Interviewer: The target is a PqqD family protein from Leifsonia shinshuensis: MVHRHARAVVSVETAAGRWAVADVTDFRQFVLTGTSGALWRSFDGHAPDGELVDRLLAAYPGHPASARAECRALIDELVTLRLLEPTHRPEQEQADDAGNGAAR

The starting nanobody, numbered sequentially, is: EVQLVESGGGLVQPGGSLRLSCTTSTSLFSFNKIGWYRQAPGKQRELVASISRFGVIYYADSMKGRFTISRDNARNTVFLEMNNLTTEDTAVYYCNAYKRNGDGTTSHYWGQGTQVTVSS

Structure prediction before any mutation:
Amino acid sequence: MVHRHARAVVSVETAAGRWAVADVTDFRQFVLTGTSGALWRSFDGHAPDGELVDRLLAAYPGHPASARAECRALIDELVTLRLLEPTHRPEQEQADDAGNGAAR
Amino acid sequence: EVQLVESGGGLVQPGGSLRLSCTTSTSLFSFNKIGWYRQAPGKQRELVASISRFGVIYYADSMKGRFTISRDNARNTVFLEMNNLTTEDTAVYYCNAYKRNGDGTTSHYWGQGTQVTVSS
């Protein structure tokens, strides 16, 4: 799976790992901190989610065994909120997210 | 078993500030989300702000720019900093925690509420 910031979303980093994020169509406003803030810039429509999570967890070798599942749950939360949307990479087959990504 | 205790409410003049605290009896990471609701007299309880265990913060439209939610995980405490208060912010403020259980059911936990009164 590869994700990018949703088309309607604008964001700005206000401090290291802290992002102000807004949906310009319905005016919802979010702040991303913690794990969500750490990963936010990495969702560029090119890198597979697994690679992004691998890089994050490599920086914290003492992370708990559940950390990978928690990162996946975070990505699912951001998709559910319509802050992320799935994309297709030219060199990779899109996972089974066919047509049902970022919907409400 | 799970307890949420609010504090920091009180009387403040318009334009003033307050900081509310919500201390939980368990780790903040045991909840999917924790946040603040408020209920003014004669009105329905409304979401003010929330923070997920992943650090995703949401603010209701009417509170944006004036309120800040934050957490101190070591003290199991979530804060609401309220600035530039108006009389329309007068309400009882409740802490709420939301948990999705392993069996697919959900649990909500509420504090007793803390009164905020904005009056000149």

Designer: All structures and outcomes here are model predictions, and none has been measured.

Interviewer: The first trial is G55D/V56I/Y58R, in the binder's CDR2. G55 hydrogen-bonds through its backbone to target T33, V56 rests against L32 and E77, and Y58 against R28 and F30. What happens?

Designer: The combination is predicted to be damaging. I56 reaches target L78 and L81 too, but D55 keeps only one bond to T33, and R58 may suffer from placing positive charge beside target R28.

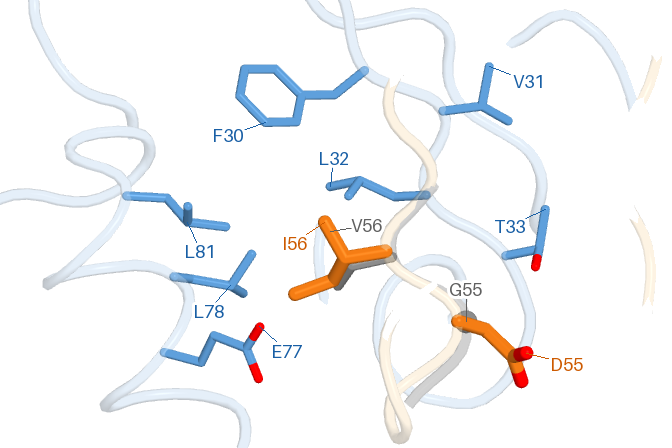
V56I and G55D near target L32, T33, L78 and L81, with old side chains gray, new ones orange and target residues blue. The close-ups each come from a single predicted structure, whose polar contacts are dashed; the text goes by what most predictions agree on, which may be fewer bonds.

Interviewer: What about R53L/G55Y? R53 forms a salt bridge with target E70, and G55 bonds to T33.

Designer: This is also predicted to be damaging. Y55 adds contacts with target G34 and S36, but leucine can only lean against E70. Losing the charge pair plausibly outweighs the added packing.

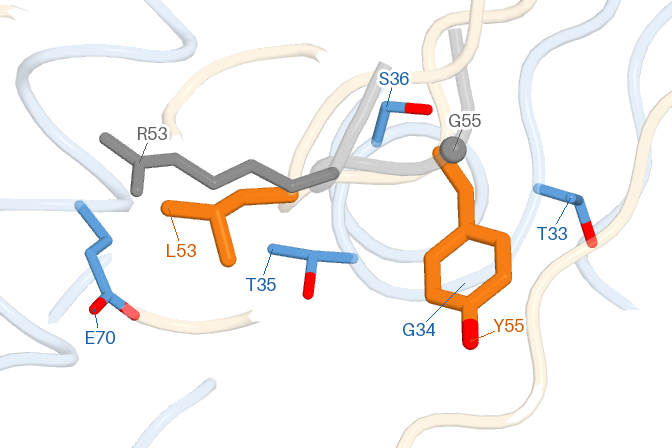
G55Y and R53L with target T33, G34, S36 and E70.

Interviewer: And V56T/G102D? V56 touches target L32 and E77, while G102, in CDR3, has no steady partner.

Designer: The pair is predicted to be strongly advantageous and becomes the baseline. T56 still meets L32 and now hydrogen-bonds to target S36 and E77. Binder S52 also bonds to E77, and F54 and Y59 gain packing. Threonine has valine's shape but carries a hydroxyl, which seems to suit this partly polar spot. D102 makes no steady contact, though its share cannot be separated.

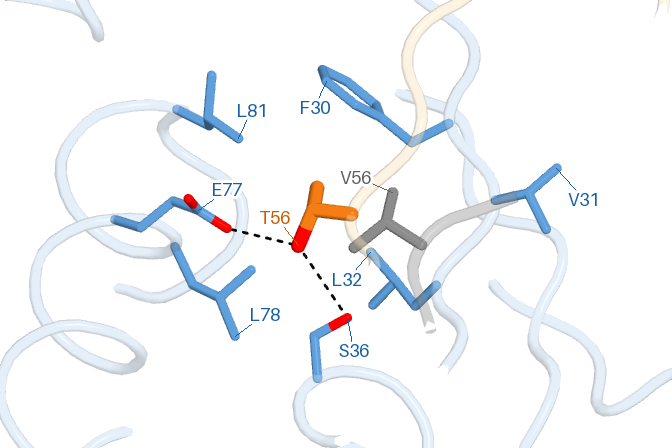
V56T among target L32, S36 and E77.

Interviewer: Next is F54L/Y59L/R100K. F54 lies against target E70, A73, L74 and E77, with backbone bonds to T35 and S36. Y59 pairs its backbone with Q29 and touches V31. R100 has no steady contact.

Designer: These are predicted to be severely damaging. No reliable binding pose emerges. Leucine may cover the target helix less well than a flat ring, but any of the substitutions could contribute.

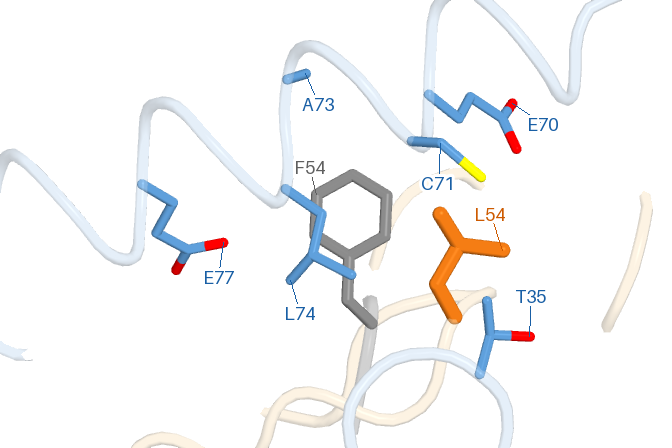
F54L near target E70, A73, L74 and E77.

Interviewer: How does K33R/R53Y fare? The binder's K33, in CDR1, lacks a steady partner, and R53 pairs with target E70.

Designer: It is predicted to be very damaging. The model cannot place the binder confidently. Tyrosine removes the charge facing E70 and adds a rigid ring, a possible cause.

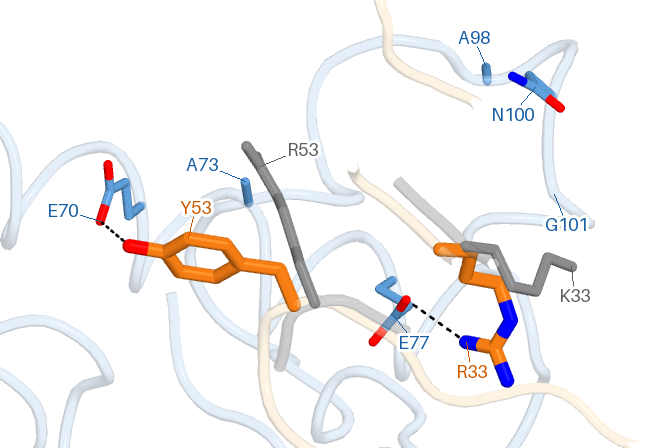
R53Y and K33R with target E70, A73 and E77.

Interviewer: What of the conservative S52T/Y58F? S52 hydrogen-bonds to target E77, and Y58 lies against R28 and F30.

Designer: Even this is predicted to be highly damaging. T52 keeps the bond and presses on E77, while F58 retains F30 but loses R28. Crowding from the added methyl or loss of the tyrosine hydroxyl may matter, though the contacts change little for so large a drop.

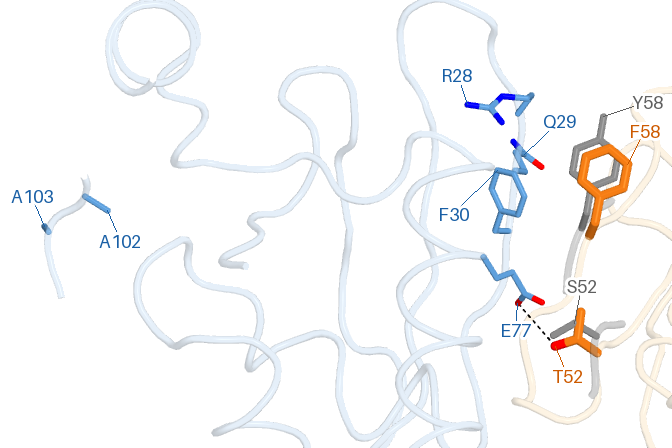
Y58F and S52T with target R28, F30 and E77.

Interviewer: Then S52R/G55A/Y58D, replacing residues that meet target E77, T33 and the R28–F30 pair, respectively?

Designer: The set is predicted to be severely damaging. Its placement is uncertain. Arginine could complement E77 but may be too long here, and aspartate offers no ring to lay against target F30.

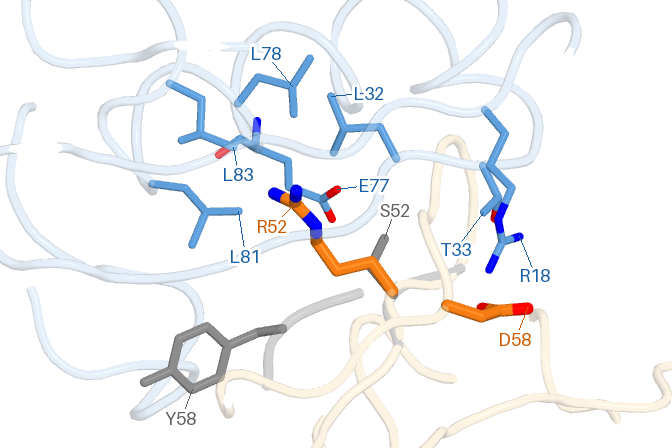
Y58D and S52R laid onto the earlier design's pose, with target L32, T33, E77 and L81 drawn.

Interviewer: And S52D/G55R, again at the positions bonding to target E77 and T33?

Designer: They are predicted to be very damaging. D52 puts a negative charge beside E77, and binder T56 and F54 both lose contact with that glutamate. F54 also loses its bond to target T35. Repulsion probably disrupts the network, despite R55 reaching target G34 and S36.

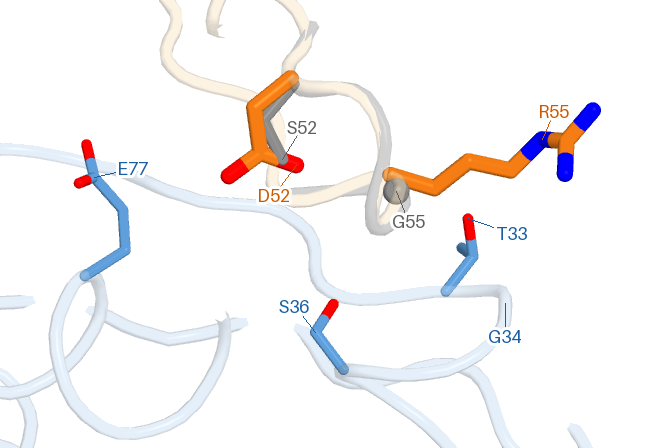
G55R and S52D with target T33, G34, S36 and E77.

Interviewer: What about L28V/F29L/R53K? The binder's L28 and F29, in CDR1, make no steady contact, while R53 has its salt bridge to target E70.

Designer: This trial is predicted to be advantageous, and all three substitutions join the baseline. K53 stays positive but only grazes E70, the CDR1 residues still have no steady partners, and Y59 loses its packing against target V31. The contacts do not explain the gain.

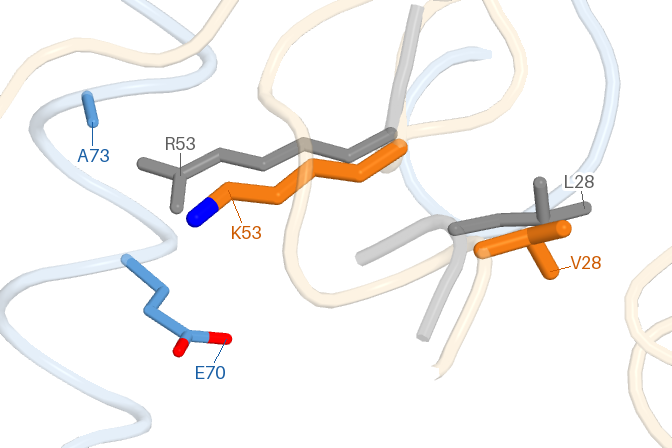
R53K and L28V with target E70 and A73.

Interviewer: Next, T56V/S107T/H108T. T56 touches target L32 and bonds to S36 and E77, while the two CDR3 residues lack steady contacts.

Designer: The change is predicted to be damaging. Valine keeps L32 but loses both hydrogen bonds, and binder S52 lets go of E77 too. This mirrors V56T and suggests that the hydroxyl organizes the network.

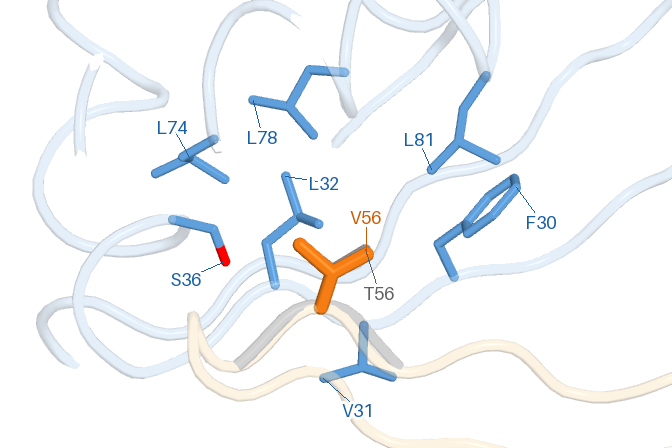
T56V among target L32, S36, L74 and L78.

Interviewer: And F54Y/G55M/T56Y? F54 covers target E70, A73 and L74, G55 bonds to T33, and T56 to S36 and E77.

Designer: Together they are predicted to be highly damaging. No dependable pose remains. Enlarging three consecutive residues probably overfills a closely fitted site.

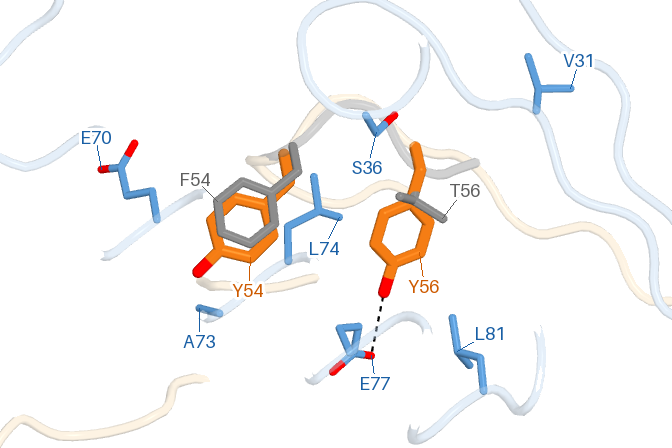
T56Y and F54Y with target S36, A73, L74 and E77.

Interviewer: How about S52K/F54L/I57L? S52 bonds to target E77, F54 covers the neighboring helix surface, and I57 both touches V31 and pairs with its backbone.

Designer: That is predicted to be severely damaging. The model settles on no clear arrangement. A long lysine, a lost ring and leucine's weaker preference for strands are all possible causes.

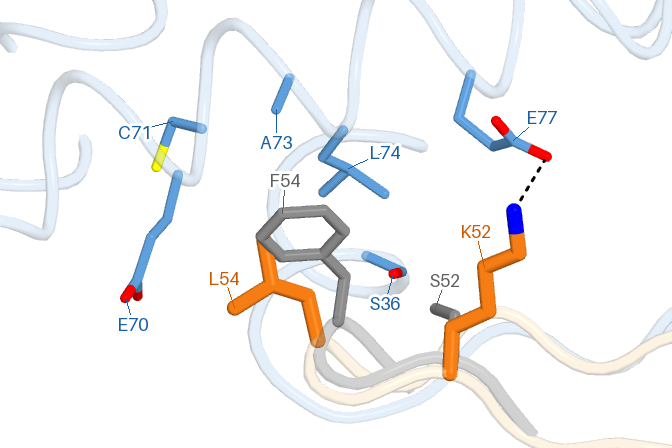
F54L and S52K with target E70, A73, L74 and E77.

Interviewer: What does G55Q/Y58H/Y59F do? G55 bonds to target T33, Y58 touches R28 and F30, and Y59 pairs with Q29.

Designer: It is predicted to be damaging. Q55 reaches target G34 and S36, and F59 keeps Q29 while touching V31. However, H58 loses R28, and binder F54 loses its bond to T35, as it did with R55. A side chain at 55 may shift the loop.

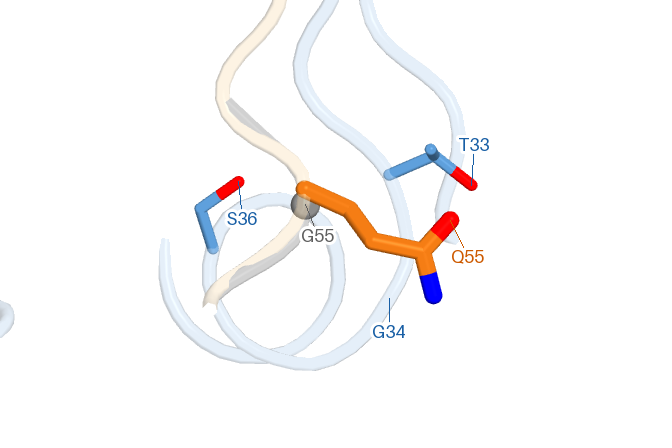
G55Q beside target T33, G34 and S36.

Interviewer: And F54G/I57V/Y59W? F54 lies on the target helix around L74, I57 pairs with V31, and Y59 with Q29.

Designer: These are predicted to be very damaging. No convincing complex forms in the model. Glycine removes all side-chain packing at 54, a likely contributor, though the other substitutions remain suspects.

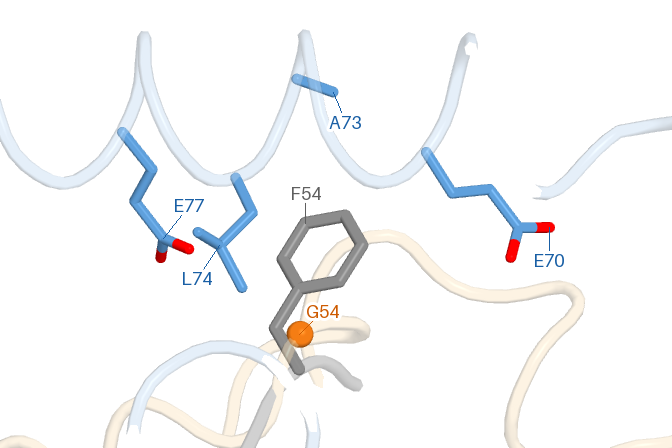
F54G with target E70, A73, L74 and E77.

Interviewer: What about N101W/T105S/H108D, all in CDR3 and none with a steady target contact?

Designer: The trio is predicted to be advantageous and enters the baseline. The new residues have no steady partners either, so direct contacts do not account for the improvement.

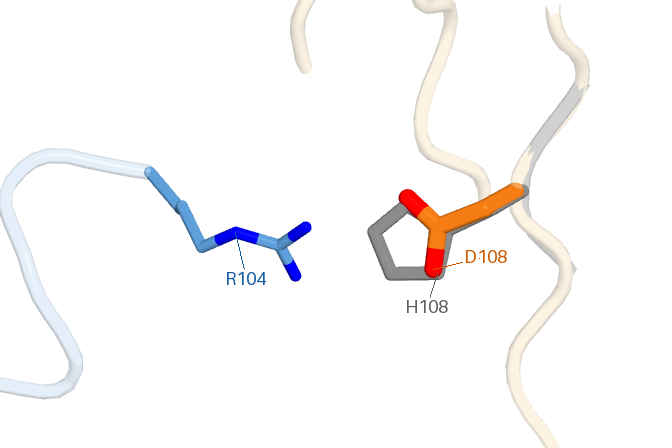
H108D with target R104, the old binder laid onto the new pose.

Interviewer: And K33R/Y59H? Binder K33 has no steady partner, while Y59 pairs with target Q29 and in this baseline touches V31 again.

Designer: The pair is predicted to be damaging. R33 only brushes target E77, and H59 scarcely reaches Q29 or V31. Loosened pairing along the target strand is the likely cost.

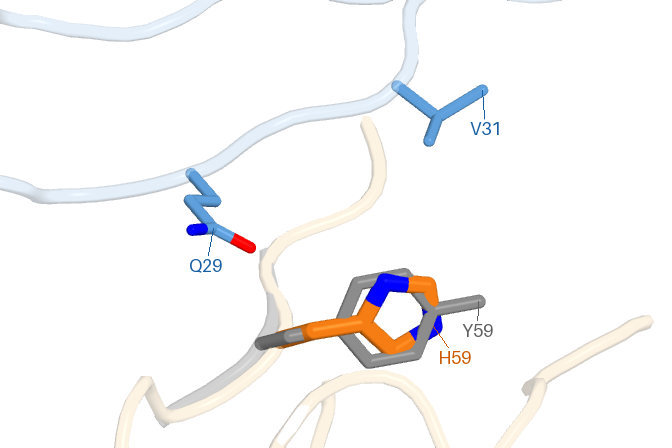
Y59H beside target Q29 and V31.

Interviewer: Which design comes out best?

Designer: The one carrying L28V/F29L/R53K/V56T/N101W/G102D/T105S/H108D. It is predicted to be far better than the start, with a confidently modelled interface: EVQLVESGGGLVQPGGSLRLSCTTSTSVLSFNKIGWYRQAPGKQRELVASISKFGTIYYADSMKGRFTISRDNARNTVFLEMNNLTTEDTAVYYCNAYKRWDDGSTSDYWGQGTQVTVSS

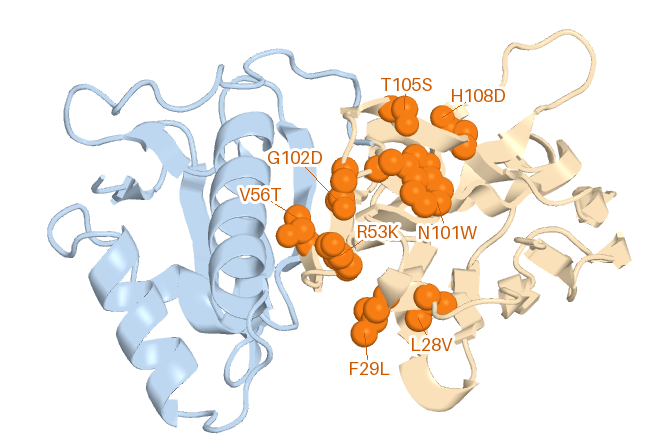
The final complex, with the target pale blue, the binder pale orange and side chains differing from the start as orange spheres.

Interviewer: What does this target want from a binder?

Designer: The predictions favor a CDR2 that pairs its backbone with the target, using G55, I57 and Y59 against T33, V31 and Q29. They favor small hydroxyl residues, S52 and T56, bonding to target E77, with T56 also reaching S36. Binder position 53 appears to need positive charge, and K53 forms a salt bridge with target E70 in the final model. F54 supplies a ring over target A73 and L74, and Y58 another against R28 and F30.

The predictions disfavor negative charge beside target E77, extra bulk at binder positions 52, 55 and 56, and replacing either ring. Substitutions in CDR1 and CDR3 accompany gains without steady contacts. Because every trial combines substitutions, these preferences remain inferences.